# Side-chain swaps in a nanobody designed against a MarR family protein

Target, a MarR family protein from Methanobrevibacter: MIEIKLKRKTNGEKIIKELEAIYGTKQRLERIVERNPKDAKAYYDLDDWNYYKDHLDEEVTEEDVLIRDKFLFDKGEIDILNSIKENNPKNLTELAKLVDKNISNILSTIDKLEKEGLIKIEEGNKNSKIPILTYDAIEIAI

Starting nanobody: EVQLVESGGGLVQAGGSLRLSCVASGIILENYSIAWYRQPPGNERDWVATIYRDVTRYADSVKGRFTVSRDNAKNTLYLQMNSLEPEDTATYYCWDEKRNIWGQGTLVTVSS

Backbone model:
Amino acid sequence: MIEIKLKRKTNGEKIIKELEAIYGTKQRLERIVERNPKDAKAYYDLDDWNYYKDHLDEEVTEEDVLIRDKFLFDKGEIDILNSIKENNPKNLTELAKLVDKNISNILSTIDKLEKEGLIKIEEGNKNSKIPILTYDAIEIAI
Amino acid sequence: EVQLVESGGGLVQAGGSLRLSCVASGIILENYSIAWYRQPPGNERDWVATIYRDVTRYADSVKGRFTVSRDNAKNTLYLQMNSLEPEDTATYYCWDEKRNIWGQGTLVTVSS
Repeated sequence: MIEIKLKRKTNGEKIIKELEAIYGTKQRLERIVERNPKDAKAYYDLDDWNYYKDHLDEEVTEEDVLIRDKFLFDKGEIDILNSIKENNPKNLTELAKLVDKNISNILSTIDKLEKEGLIKIEEGNKNSKIPILTYDAIEIAI
Repeated sequence: EVQLVESGGGLVQAGGSLRLSCVASGIILENYSIAWYRQPPGNERDWVATIYRDVTRYADSVKGRFTVSRDNAKNTLYLQMNSLEPEDTATYYCWDEKRNIWGQGTLVTVSS
């Protein structure tokens, strides 16, 4: 079994901006918490918001661990991750061009990377889909 | 592969107690929103409880009777069910919200 550690250095300011991207405003998140009794993550995120709004400079290291019996990444997946990091593509069509592939050929890879938690997809202008890395570093223990 | 496996179901008399387990592989449970759902015979799945890190949430029908806990060392989620009623009869599932992955379920039957 292989441990794949996804590591990210962040801080209170970035955490707040990420919460704003997910929920819009703290007031909207408060309403989500009130209306969705089953959403434990929303409750946790509201506590994070209340804390980090007053601790913007506090440094935080975030880590997740995936346990697999094989490597997750082939060359195509690595190329996509590197291109997102280096070029900040504005949409999936631009990303496909950057890695010299048809958009249809990368969609399954994008889906896999998103499900594994390595990227997230945000809505941009005109309903474009913006791929964003979720972690700074990937460490593999053999 | 991410997998969730429930166990601990069985037949119990009303007023009794039972503890269900959900063992995870492929992920660390503490980092994800994981829920217990139940499906009574012939009905839809109903939400029971959710845990994310140190936050737990419960459906009104089970508050005070059911408790969710997590053993991080065993990567296992527990559902302690006390004061069981016949209406608690169902197949109980754990669910990884992020990946939309369900376990196979464990049957709980509460008799009068």

The modelled site had two parts. The binder's CDR2 and framework Trp47 covered a target loop and helix spanning Pro37 to Tyr44, while CDR1 lay along a target strand from Asp64 to Arg68. Numbering is sequential along each chain and follows no antibody scheme.

All structures and outcomes were computed, not measured, with each swap judged by how a structure predictor rated the interface. Each trial was built on and compared with the reference, the best design so far.

## Trial 1: Y52D

Binder Tyr52, in CDR2, rested against target Ala40, Lys41 and Tyr44. With aspartate there, the design ranked far lower and could not be placed reliably on the target. A short, charged side chain probably could not cover the helix as the ring had.

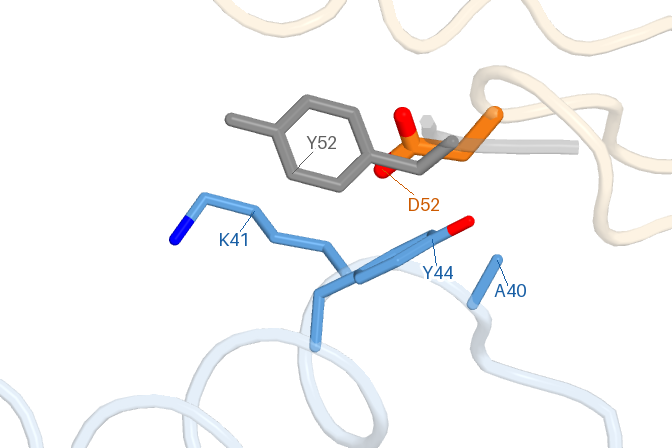
Y52D beside target Ala40, Lys41 and Tyr44, with the old side chain gray, the new one orange and target residues blue. Only one of the repeated predictions is pictured each time, with dashes for its possible hydrogen bonds; a bond that most other predictions lack is treated as absent in the text.

## Trial 2: R53K/V55L

In CDR2, Arg53 touched target Tyr44, and Val55 touched target Ala40, Tyr43 and Tyr44. The predicted effect of these conservative swaps was negative. No dependable pose emerged, so a poorer fit to the helix is only a guess, and either swap could be responsible.

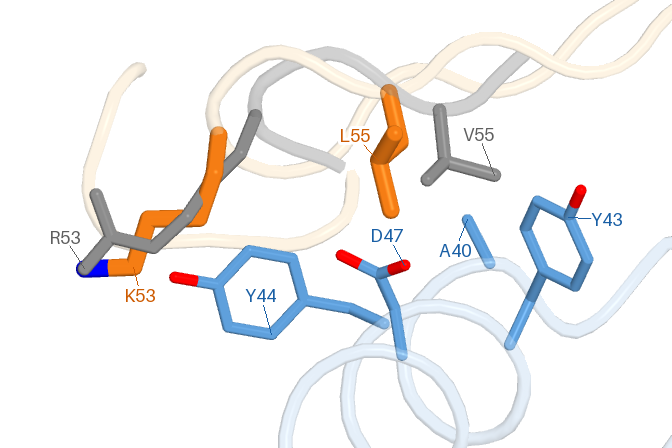
R53K/V55L near target Ala40, Tyr43, Tyr44 and Asp47.

## Trial 3: I28V/R53T

These swaps shortened binder Ile28, which met target Val65 from CDR1, and binder Arg53, which met target Tyr44. Predicted affinity decreased, and the binding mode was uncertain. Loss of Arg53 was shared with the previous trial, but neither trial isolated it.

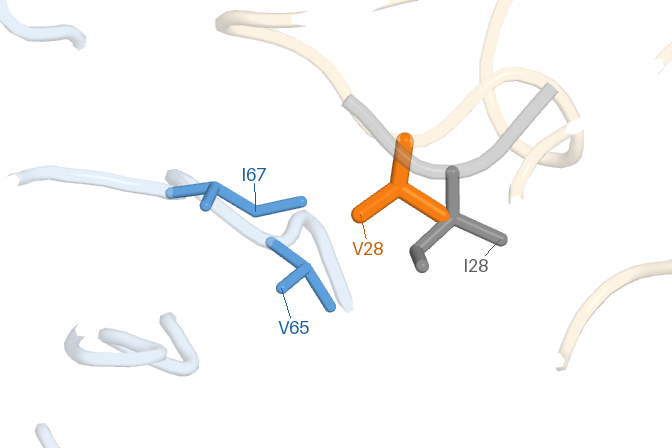
I28V beside target Val65 and Ile67.

## Trial 4: Y52S

Serine replaced the binder ring that covered target Ala40, Lys41 and Tyr44. The variant ranked lower, again without a reliable pose. Both small replacements having lost, the ring's bulk probably mattered, and aspartate's charge may have added a further penalty.

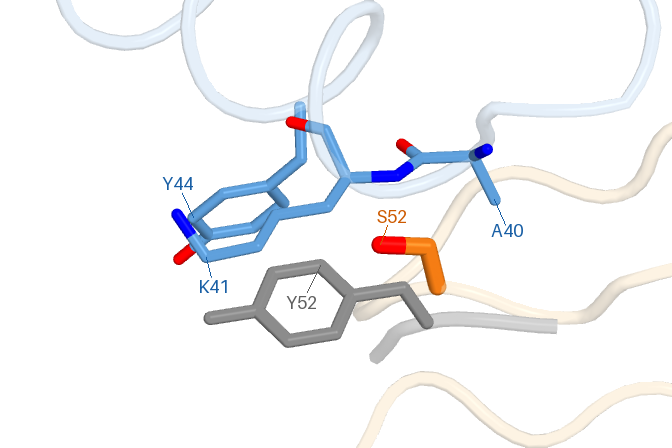
Y52S laid onto the reference pose, with target Ala40, Lys41 and Tyr44.

## Trial 5: I27Y

Ile27, in CDR1, only grazed target Val65. Tyrosine was superior by the score, and I27Y entered the reference. The ring made just glancing contact with target Val65 and Ile67, while binder Asn31 gained a hydrogen bond to the backbone of target Glu63. The benefit may therefore have been indirect.

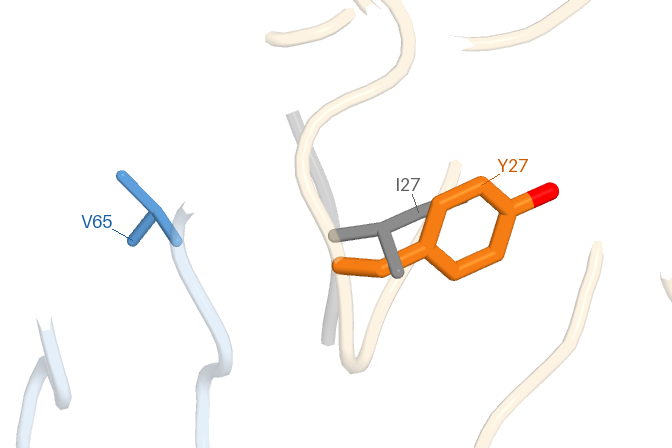
I27Y beside target Val65.

## Trial 6: E30R/N31Q

In CDR1, Glu30 had no stable contact, while Asn31 hydrogen-bonded to target Asp64 and the Glu63 backbone. Predicted affinity increased, and both swaps were kept.

In a shifted pose, binder Arg30 formed a salt bridge with target Asp64, and binder Gln31 hydrogen-bonded to target Tyr135 and the Gly117 backbone. Binder Ile28 left target Val65 for Leu6 and Asp64, and some earlier bonds to the strand disappeared. Reversing a negative charge near an aspartate plausibly helped, although the two contributions were not separated.

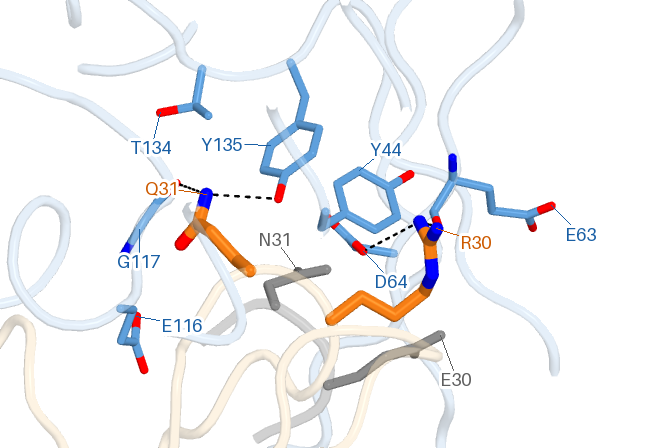
E30R/N31Q near target Asp64, Gly117 and Tyr135, with the old binder laid onto the new pose.

## Trial 7: I28M

Binder Ile28 now sat among target Leu6, Asp64, Leu66 and Gly117. Methionine had a strongly negative predicted effect. The binder moved, its Met28 pairing backbones with target Val65 and its Gln31 losing the bonds to target Gly117 and Tyr135. Branched isoleucine may have anchored the loop better than flexible methionine.

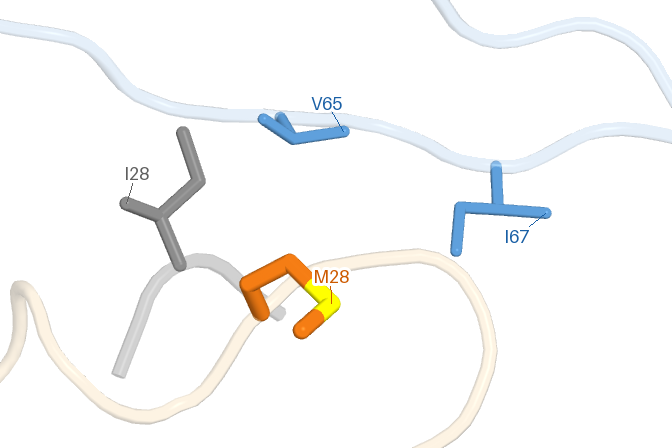
I28M near target Val65 and Ile67, with the old binder laid onto the new pose.

## Trial 8: R30K/Q31Y

Binder Arg30 paired with target Asp64, and binder Gln31 bonded to target Gly117 and Tyr135. The double swap was inferior by the score. Lysine kept the salt bridge, while the new tyrosine bonded to target Asp64 and leaned on Thr134 and Tyr135. The altered pose brought binder Arg53 near target Lys120, a possible source of repulsion.

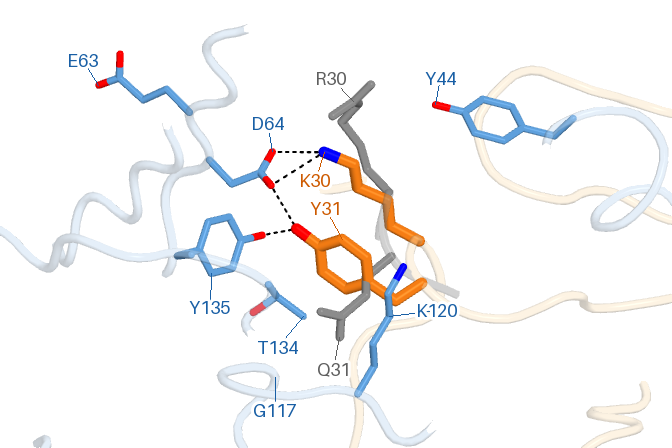
R30K/Q31Y among target Asp64, Gly117, Lys120, Thr134 and Tyr135.

## Trial 9: I28M/Y32N

Methionine again replaced binder Ile28 beside target Leu6 and Leu66, and asparagine replaced binder Tyr32, which bonded to the backbone of target Lys115. The design ranked lower. The asparagine merely brushed target Asp64, the methionine again paired with target Val65, and binder Gln31 lost the same bonds. New links from binder Lys98 to target Asp64 and Tyr135 may have softened the loss relative to I28M alone.

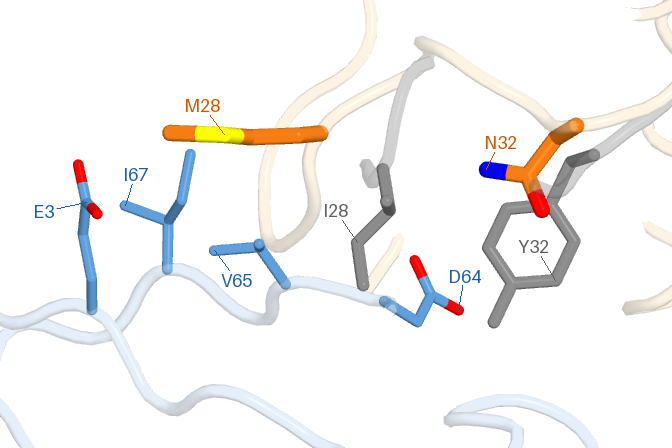
I28M/Y32N near target Glu3, Asp64, Val65 and Ile67, with the old binder laid onto the new pose.

## Trial 10: I34M/K98L

Neither Ile34 in CDR1 nor Lys98 in CDR3 touched the target consistently. Predicted affinity increased greatly, and this design became the reference.

Binder Leu98 lay against target Lys115, Glu116 and Gly117, while binder Met34 made no stable contact. As the pose shifted, binder Tyr27 reached target Leu66 and the Glu116 backbone, and binder Leu29 met target Asp64, although binder Ile28 and Gln31 lost some contacts. Leucine probably suited this patch by covering backbone and side-chain carbons without putting a positive charge beside target Lys115. An indirect contribution from I34M remained possible.

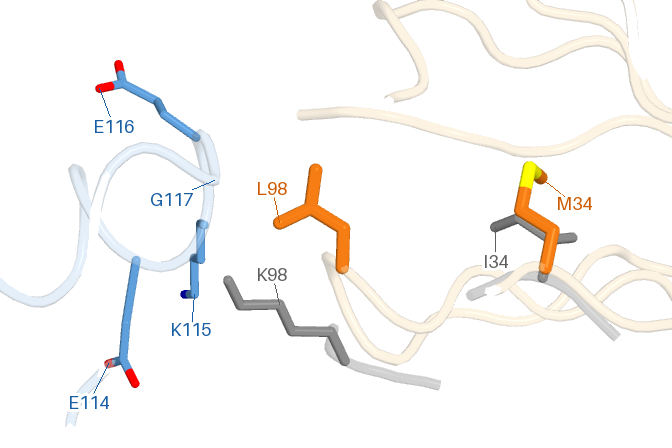
I34M/K98L with target Glu114 to Gly117, the old binder laid onto the new pose.

## Trial 11: Y27I/Y32Q

Binder Tyr27 touched target Leu66, Leu72 and Glu116, and binder Tyr32 engaged target Gly117, Lys120 and Thr134. Without these rings, the design ranked far lower. Isoleucine made only fleeting contacts in the shifted pose, and glutamine made no stable ones. Each tyrosine had combined packing with hydrogen bonding, which the replacements apparently could not reproduce.

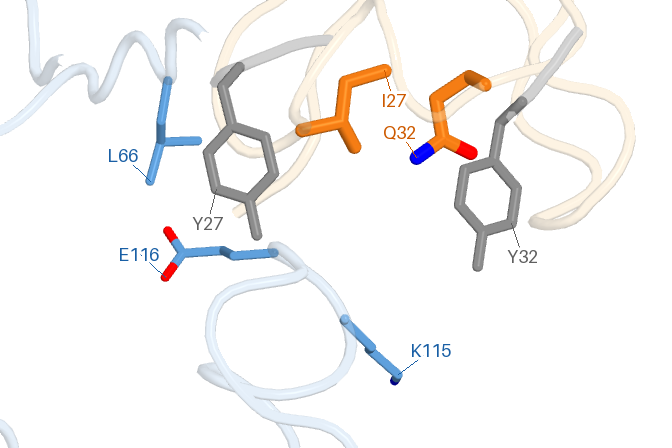
Y27I/Y32Q near target Leu66, Lys115 and Glu116, with the old binder laid onto the new pose.

## Trial 12: R30G

Binder Arg30 now rested on target Asp64 and bonded to it through its own backbone. The predicted effect of glycine was strongly negative. The position lost its contacts, and binder Tyr27 and Leu29 lost some of theirs as the pose moved. Removing the side chain probably both cost packing and loosened CDR1.

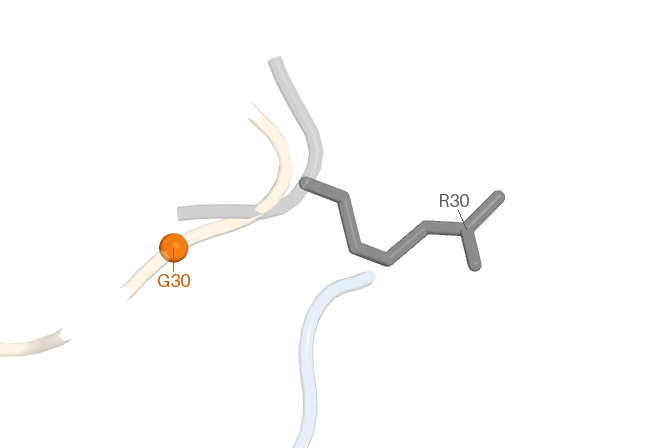
R30G, with the old binder laid onto the new pose and no target residue close enough to draw.

## Trial 13: L29W/L98P

Binder Leu29 touched target Asp64, and binder Leu98 covered target Lys115 to Gly117. The variant was far inferior by the score. Tryptophan only skimmed target Val65, proline had no stable contact, and binder Tyr27 lost its bond to target Glu116. Excess bulk in CDR1 or a constrained CDR3 backbone could each explain the displaced pose.

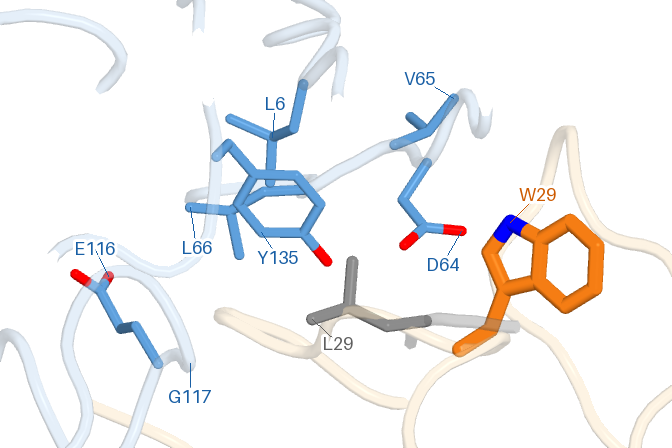
L29W among target Leu6, Asp64, Val65 and Leu66.

## Trial 14: Y27D/L98E

Acidic residues replaced binder Tyr27 and Leu98, both of which contacted target Glu116. Predicted affinity decreased sharply. The aspartate scarcely reached target Ile67 and Arg68, and the glutamate found no steady partner. Lost packing and repulsion from target Glu116 were likely causes.

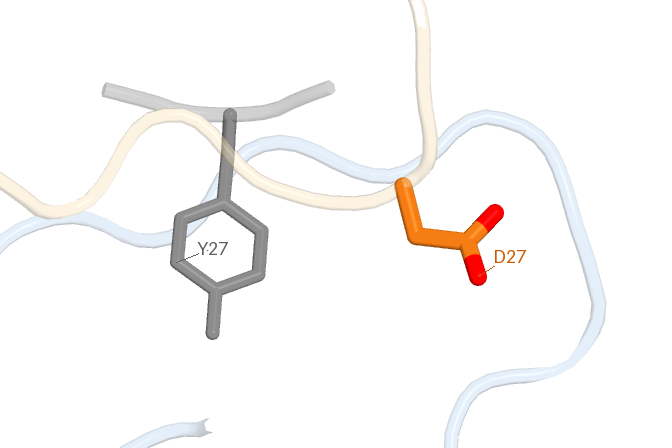
Y27D, with the old binder laid onto the new pose and no target residue within drawing range.

## Trial 15: L29N/Y52F

Binder Leu29 lay on target Asp64, and binder Tyr52 on target Ala40, Lys41 and Tyr44. This pair ranked far lower. Phenylalanine kept the helix contacts, and asparagine bonded to the backbone of target Glu116. However, binder Tyr32 lost its packing on target Gly117 and Lys120, and binder Arg53 lost a salt bridge to target Glu62. Asparagine may have rearranged CDR1, though the missing tyrosine hydroxyl could also have mattered.

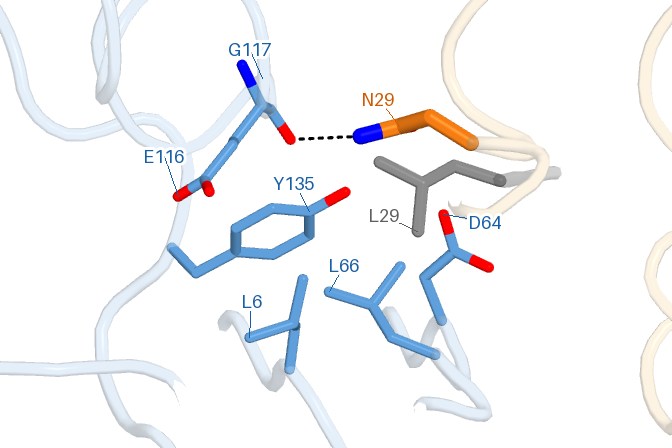
L29N among target Asp64, Leu66, Glu116 and Gly117.

## Trial 16: R30M/R53N

Binder Arg30 contacted target Asp64, while binder Arg53 engaged target Tyr44 and Glu62. Neutral replacements had a large negative predicted effect and left no trustworthy pose. Removing two positive charges beside an acidic strand was a plausible cause.

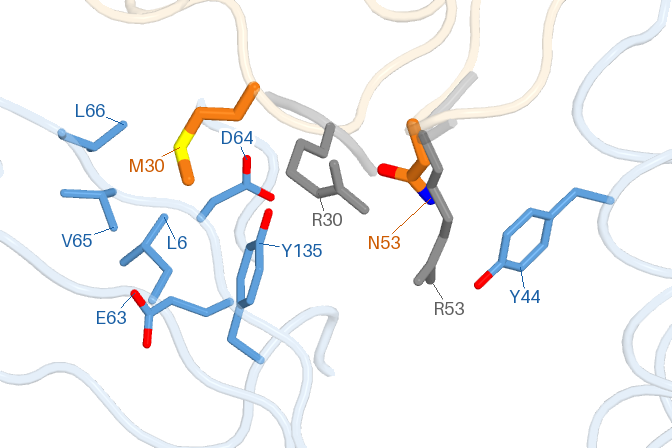
R30M/R53N laid onto the reference pose, near target Tyr44, Glu63 and Asp64.

## The best design: I27Y/E30R/N31Q/I34M/K98L

The reference from trial 10 ranked far higher than the start and had a confidently predicted interface.

Its sequence: EVQLVESGGGLVQAGGSLRLSCVASGYILRQYSMAWYRQPPGNERDWVATIYRDVTRYADSVKGRFTVSRDNAKNTLYLQMNSLEPEDTATYYCWDELRNIWGQGTLVTVSS

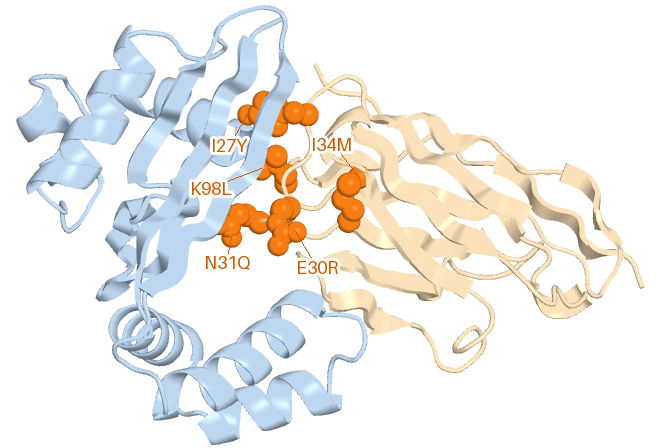
The final complex, with the target pale blue, the binder pale orange and side chains changed from the start as orange spheres.

At the target's Pro37 to Tyr44 segment, the predictions favored the original binder surface: a large ring at 52, preferably tyrosine, flanked by Val55 and an Arg53 able to reach target Glu62. Binder Trp47, Thr50 and Arg57 also made contacts but were never varied.

Across the target's strand and Lys115 to Gly117 patch, they favored binder tyrosines at 27 and 32 for packing and hydrogen bonds, branched Ile28, leucines at 29 and 98, Arg30 against target Asp64, and Gln31 against target Tyr135. Several of these preferences rested on paired swaps, and binder Met34 had no demonstrated role.

The predictions disfavored small residues at binder position 52, methionine at 28 and glycine at 30. In combination, they also disfavored acids at 27 and 98, bulky or polar replacements at 29, proline at 98, and removal of the arginines facing the acidic strand.